A nanobody against ammonia monooxygenase, one mutation at a time

The starting design was a nanobody of 118 residues that sat against its target, ammonia monooxygenase, with all three CDR loops and part of its framework. The structures and binding effects described here were all predicted, and none was measured.

The target sequence, which may be a single domain of the protein: MSGFVRLSPVLERSGDKIFFECPGCQMLHGINVESDAYPRWTWNGSVDRPTFQPSVLVRYPWRLLASGEREQVTCHSFVTDGRIQFLDDCTHALAGQTVDLPELES

The starting nanobody: EVQLVESGGGVVQPGRSLRLSCAASGFAFSSVALHWVRQAPGKGLEWIGNIKSSGTITYNPSLKSLVTISRDDSTNTLYLQMNSLRAEDTAIYYCARRLYAGGDGGYWGKGTLVTVSS

The predicted pose of the binder on its target:
């Protein structure tokens, strides 16, 4: 049985986390909105036009450089009223842009 | 249950090509995005790219000249074509669904080992 529940075209839930597709990373981001775990985000409860606070910061090793070192990916955003605003410190192509959350294909 | 099974790995000489397959079952394959990821010995995971249900492909920029991703919705099979293989392409290659940047979520196969050795 899958532990994932689709809440809307843009959100799904698994356990204590709410997931959305990040168009900058081309991956899901999961946010803890339940009270017992940290870090915890405040959610406006809207499944169609979510707002999460505070910002969402995700870092992960991603790209193998010619030197043999891996470039760190940074994705830093605010999700407000169903839109994702990427801050300038993002390392992906959508840095500094605001776009609608895409529909999930998960 | 969701299953993803990679195949096509093996030992290959540098400069050669190899196509990997991922057989999928237990979900509506044609409706989801699918990913390829690899892990070289002693290294972290490296995202190769994805292909959406529309056929739209996004590649890791450092790899896009070396790989081609495709899907066949009639056989529920995801493919990774790799060309001009180098020793640094030695890795375990995985297909994945619901790839999650921040953790251990998602559905992964067991992987298929590719060894590039002269």
């Amino acid at each position: 049985m899958s532990g994932f529940v689709r809440l809307s075209p843009v959100l799904e839930r698994s356990g204590d986390k709410i997931f959305f597709e990040c168009p900058g990373c081309q991956m899901l981001h999961g946010i803890n909105v339940e009270s017992d775990a940290y870090p915890r985000w405040t959610w406006n409860g809207s499944v169609d036009r979510p707002t999460f606070q505070p910002s969402v910061l995700v870092r992960y090793p991603w790209r193998l450089l010619a030197s043999g070192e891996r470039e760190q990916v940074t994705c830093h955003s605010f999700v407000t009223d169903g839109r994702i605003q990427f801050l300038d410190d993002c390392t992906h192509a959508l840095a500094g842009q605001t776009v609608d959350l895409p529909e999930l294909e998960s | 249950e969701v299953q993803l099974v990679e195949s096509g790995g093996g030992v290959v000489q540098p400069g050669r090509s190899l196509r990997l397959s991922c057989a999928a079952s237990g979900f509506a394959f044609s409706s989801v995005a699918l990913h390829w990821v690899r892990q070289a010995p002693g290294k972290g995971l490296e995202w190769i790219g994805n292909i959406k249900s529309s056929g739209t492909i996004t590649y890791n920029p450092s790899l896009k000249s070396l790989v081609t991703i495709s899907r066949d919705d009639s056989t529920n099979t995801l493919y990774l074509q790799m060309n001009s293989l180098r020793a640094e392409d030695t890795a375990i290659y995985y297909c994945a669904r619901r790839l999650y940047a921040g953790g251990d979520g998602g559905y992964w196969g067991k992987g298929t080992l590719v060894t590039v050795s002269s």

Residues are numbered sequentially along each chain, without an antibody numbering scheme. In the binder's CDR3, L99 and A101 made backbone hydrogen bonds to the target strand carrying L28. CDR1 and CDR2 met near the end of the target chain, around E105, and CDR2 also reached target Q26. The framework lay against the target loop containing W62, R63 and L64. Each variant was made from the best design so far and compared with it.

We begin in CDR2 with S53M, which was predicted to destabilize the complex. Binder S53 had hydrogen-bonded to target E105 through both its backbone and its side chain, and with methionine there the nanobody could not be placed reliably. A hydroxyl is a good partner for a carboxylate, so exchanging it for a longer, nonpolar group probably removed a useful bond.

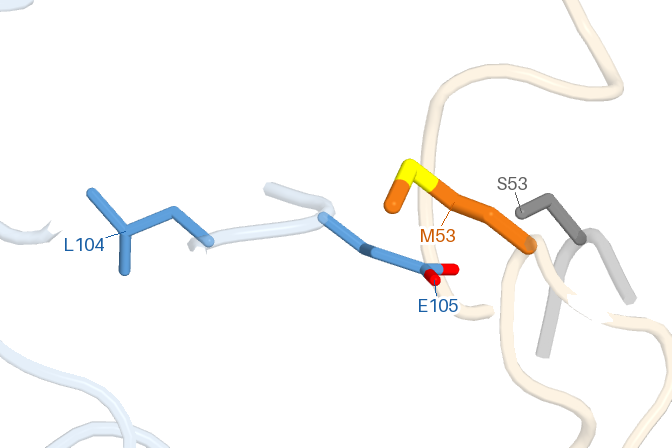
S53M laid onto the earlier design's pose near target L104 and E105, with the old side chain in gray, the new one in orange and target residues in blue. Each close-up shows one of several predicted models, with close polar atoms joined by dashes; the description keeps to bonds found in a majority of the models.

Next door, K52R made essentially no difference to predicted binding. The lysine had hydrogen-bonded to target Q26, whereas the arginine formed salt bridges with target E21 and E105 and rested against the latter. Meanwhile, binder W47 lost contact with target M27, and binder Y100 with target H29. The gains and losses may have cancelled, a reminder that new salt bridges need not improve a design. The lysine stayed.

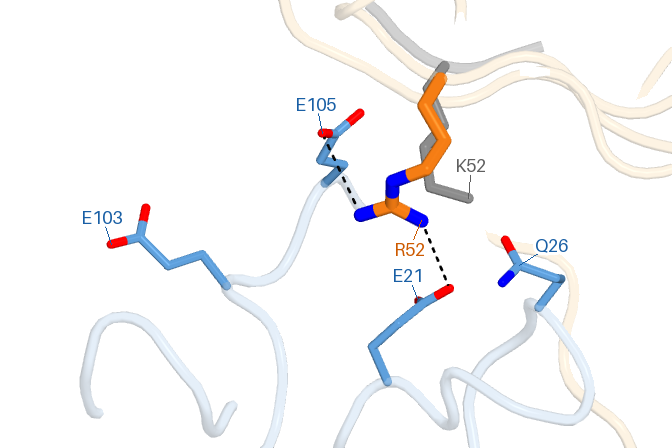
K52R with target E21, Q26, E103 and E105.

In CDR3, R98G was computed to be unfavorable. The arginine had lain against target F4 and S106 and formed a salt bridge with target E12, while the glycine variant had no well-defined position on the target. Glycine offers neither charge nor a side chain for packing, and it makes a loop more flexible. Any of these could have contributed.

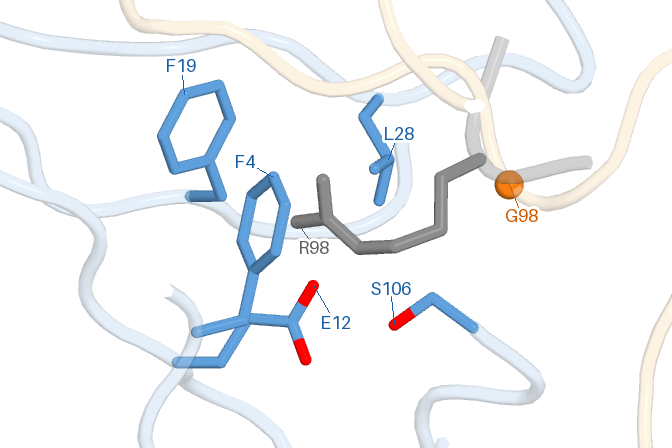
R98G superimposed on the earlier design's pose, with target F4, E12, F19, L28 and S106.

The CDR1 mutation V32Y was predicted to make the complex less stable. Valine had nestled against target E105, and no dependable arrangement emerged with tyrosine. One plausible reading is that the ring was too bulky for the space beside the target's tail.

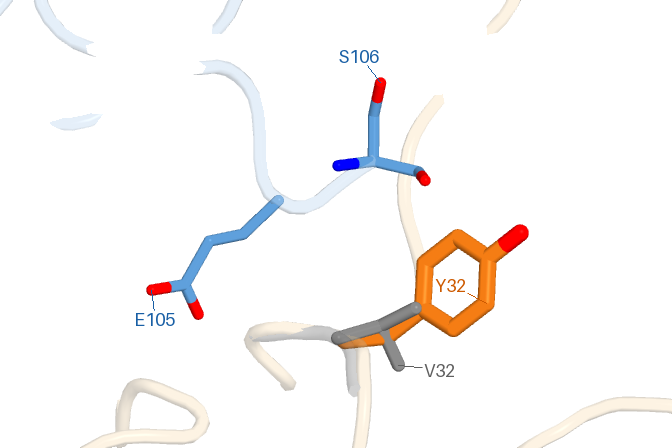
V32Y laid onto the earlier design's pose beside target E105 and S106.

Back in CDR3, the computed effect of Y100E was unfavorable. The tyrosine had made contact with target F19, H29 and G30, and the variant's placement was uncertain. Glutamate would bring a charge onto a largely nonpolar patch, where the cost of shedding its water would probably go unrepaid.

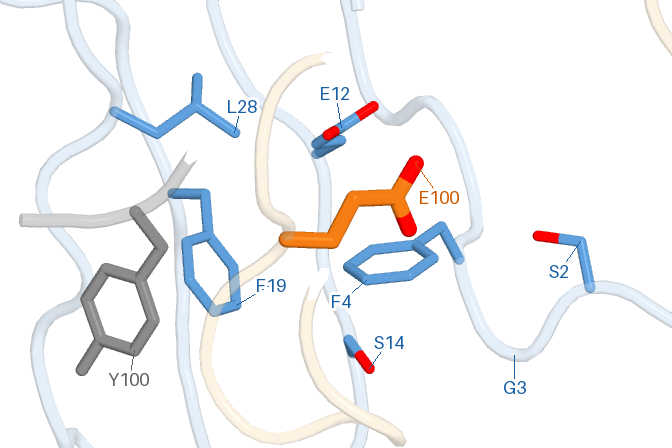
Y100E overlaid on the earlier design's pose, with target residues including F4, E12, F19 and L28.

R98D, in the same loop, was predicted to destabilize the complex. It gave no trustworthy structure to inspect, but the chemistry suggests a reason. Where arginine had paired with target E12, aspartate would present a like charge, and it is much shorter for reaching target F4 and S106. Together with the glycine result, this pointed to a need for a long, positive side chain.

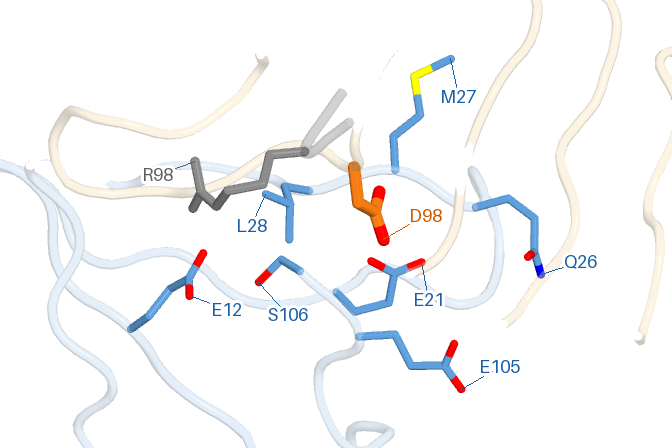
R98D set onto the earlier design's pose, with target residues including E12, E21, L28 and S106.

One position along, L99Y was computed to be unfavorable. The leucine had rested on target M27 while its backbone bonded to that of target L28. With tyrosine, the way the chains met was unresolved. A larger, more rigid side chain may have been hard to fit against M27 without disturbing that backbone pairing. The starting design was still the best design so far.

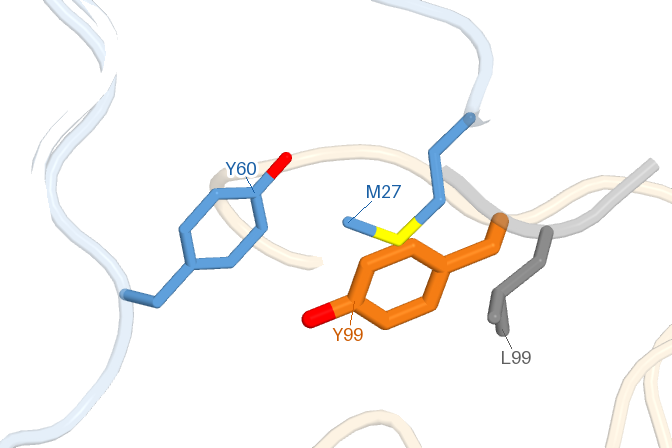
L99Y with target M27 and Y60.

G102N, also in CDR3, was predicted to stabilize the complex. Glycine had made no consistent contact with the target, and asparagine only grazed target G30 and V58. In the framework, binder K43 gained a contact with target L64. These light touches do not clearly explain the gain, although replacing a flexible glycine might have steadied the loop. N102 was carried forward.

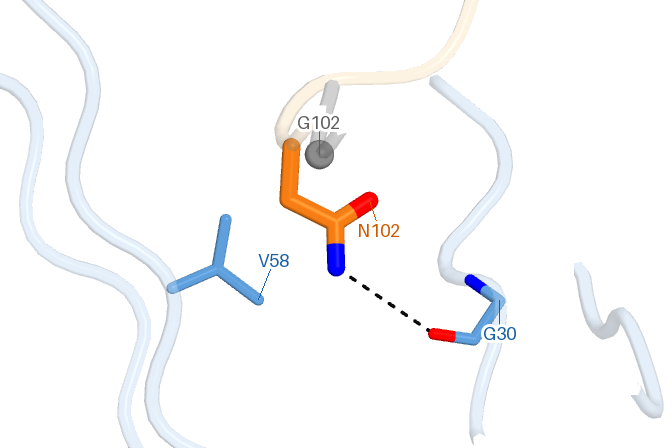
G102N with target G30 and V58.

On that background, the CDR2 mutation S53T had an unfavorable computed effect. Serine had still been bonding to target E105 through backbone and side chain, and the threonine variant found no clear seat on the target. Threonine keeps the hydroxyl but adds a methyl group, so a hydroxyl alone was apparently insufficient. Both this and the methionine result would fit a site with little room to spare.

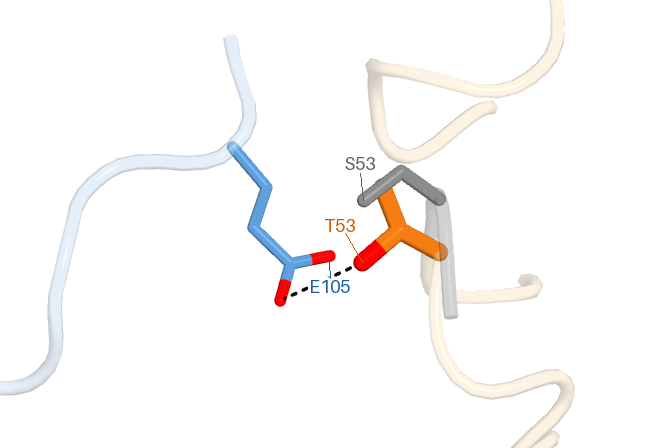
S53T beside target E105.

Y100M, in CDR3, was computed to be favorable. In the best design so far, the tyrosine had lain against target F19 and L28. Methionine kept both partners and added target F4, while the contact between binder K43 and target L64 disappeared. A flexible, nonpolar chain may follow this hydrophobic surface better than a rigid ring does, and the same surface would account for the poor showing of glutamate. M100 joined N102 in the design.

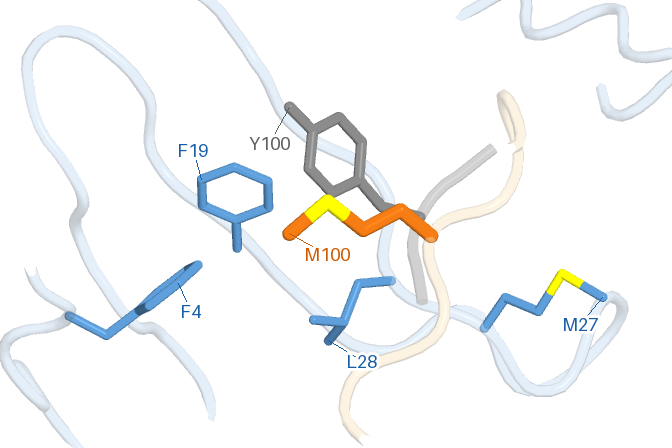
Y100M among target F4, F19, M27 and L28.

In CDR1, S31T left the predicted stability about where it was. Serine and threonine each only brushed target E105, so the extra methyl group seemingly had little to gain or disturb. Serine was retained.

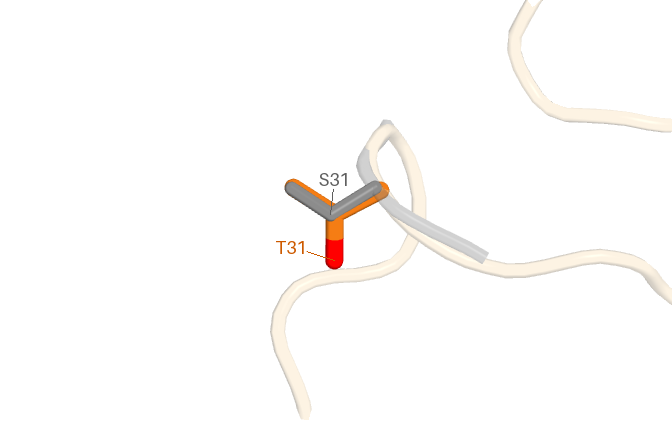
S31T, with no target residue near enough to be drawn.

V32Y was then made in the design carrying M100 and N102, and it was predicted to destabilize the complex severely. Valine had been in only glancing contact with target E105 and S106, yet the tyrosine variant could not be positioned with any certainty. Losing such faint contacts seems too little to explain the result, which makes crowding by the ring the likelier cause.

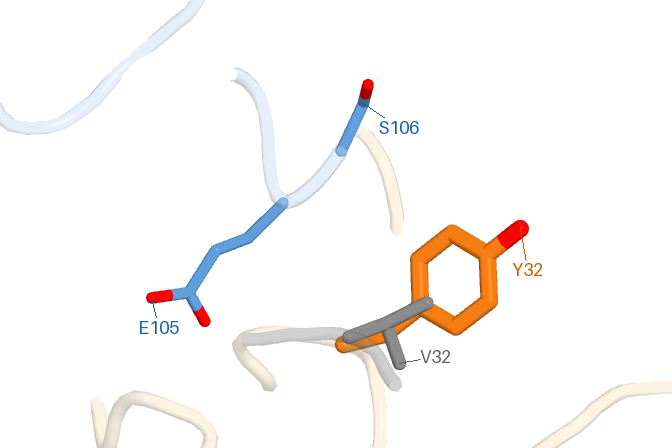
V32Y with target E105 and S106.

At the same position, V32S came out favorable in the computation. Where valine had merely skimmed the target's tail, serine hydrogen-bonded to the backbone of target S106. Its neighbor, binder S31, gained backbone and side-chain hydrogen bonds to S106 too. There were losses: binder A33 gave up its backbone-to-backbone bond with target E105, though it gained packing there, binder L45 lost a backbone bond to target R63, and binder K52 lost a salt bridge it had by then formed with target E21. A small polar residue probably let CDR1 settle along the tail in a way that valine and tyrosine could not. S32 was kept.

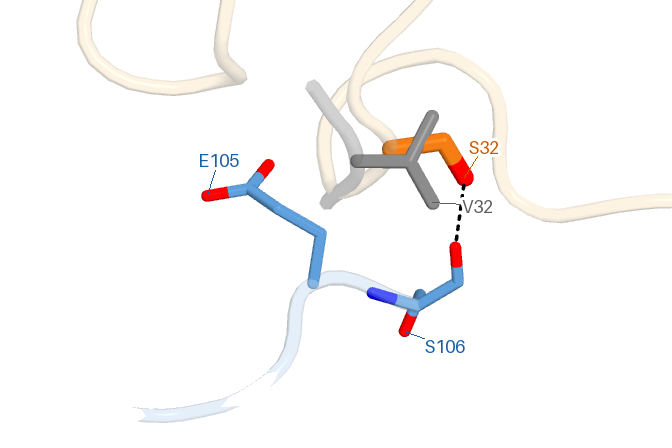
V32S with target E105 and S106.

Returning to CDR3, A101V was predicted to be destabilizing. Alanine had touched target M27 and Y60, with its backbone bonding to target L28 and W62. Valine added contacts with target C25, H29 and V58 and kept the others, except for the bond to W62. Touching more of the target did not help, perhaps because the extra bulk shifted the loop's backbone.

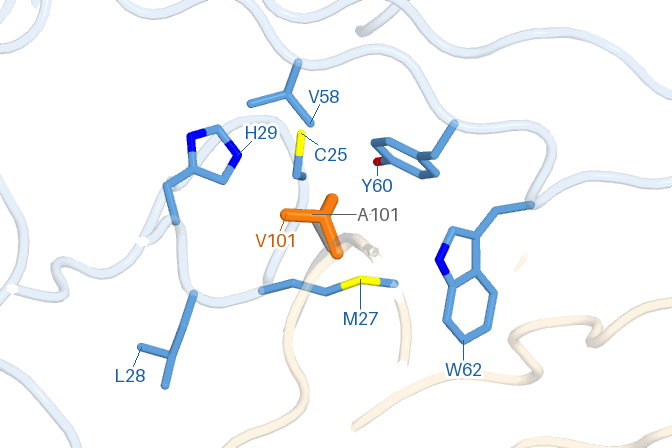
A101V with target C25, M27, L28, H29, V58, Y60 and W62.

With A101L at that site, the computed effect was unfavorable. Leucine still lay against target M27 and Y60, but the backbone bonds to target L28 and W62 were both gone. Taken with valine, this suggested that alanine suited the site by being small enough to let the main chain approach. Alanine remained.

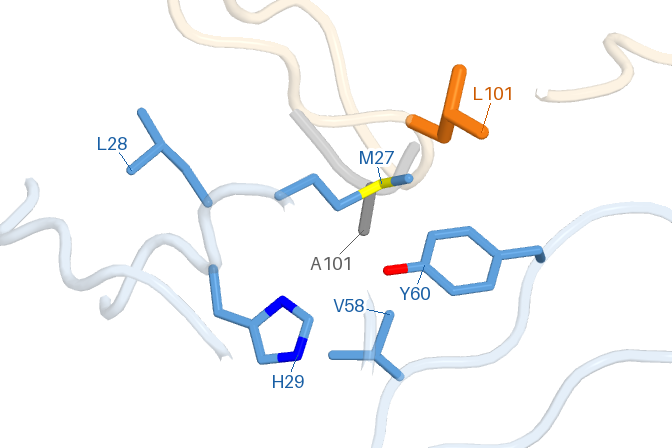
A101L with target M27, L28, H29, V58 and Y60.

In CDR2, K52N was computed to be strongly unfavorable. Lysine had hydrogen-bonded to target Q26 and leaned on target E105, and with asparagine no convincing binding arrangement appeared. Asparagine can form hydrogen bonds, but it is short and neutral. Since arginine had been tolerated in an earlier background, reach, positive charge or both probably mattered beside this acidic part of the target.

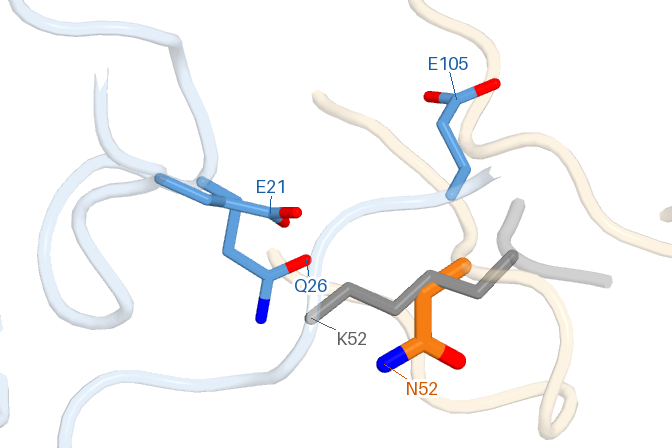
K52N with target E21, Q26 and E105.

The best design overall combined V32S, Y100M and G102N. It was predicted to form a far more favorable complex than the starting design, although its modelled interface was only moderately certain.

Its sequence: EVQLVESGGGVVQPGRSLRLSCAASGFAFSSSALHWVRQAPGKGLEWIGNIKSSGTITYNPSLKSLVTISRDDSTNTLYLQMNSLRAEDTAIYYCARRLMANGDGGYWGKGTLVTVSS

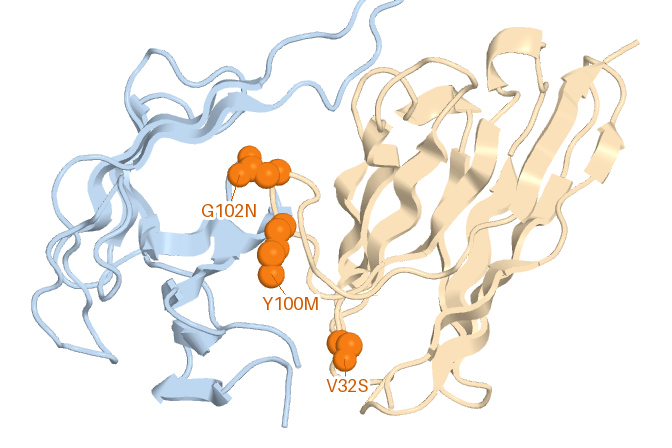
The whole final complex, with the target in pale blue, the binder in pale orange and the side chains of V32S, Y100M and G102N as orange spheres.

So what does this target want from a binder? Along the target strand carrying M27 and L28, the predictions favored close backbone pairing with CDR3, with leucine at binder position 99 and a small alanine at 101. They favored a long, positive arginine at 98, facing target E12, and a flexible hydrophobic side chain at 100, against target F4 and F19. Asparagine was preferred to glycine at 102, for reasons that remained unclear.

Around target E105 and S106, the predictions favored small hydrogen-bonding serines at binder positions 32 and 53, with a long, positive side chain at 52. Position 31 accepted serine or threonine, though that comparison preceded its bonds to S106. Binder framework residues V37, L45 and W47 gave target W62 a hydrophobic surface, but they were never varied. The changes to avoid, as predicted, were added bulk at 32, 53, 99 or 101, negative charge at 98 or 100, and short, neutral replacements for the positive residues at 52 and 98.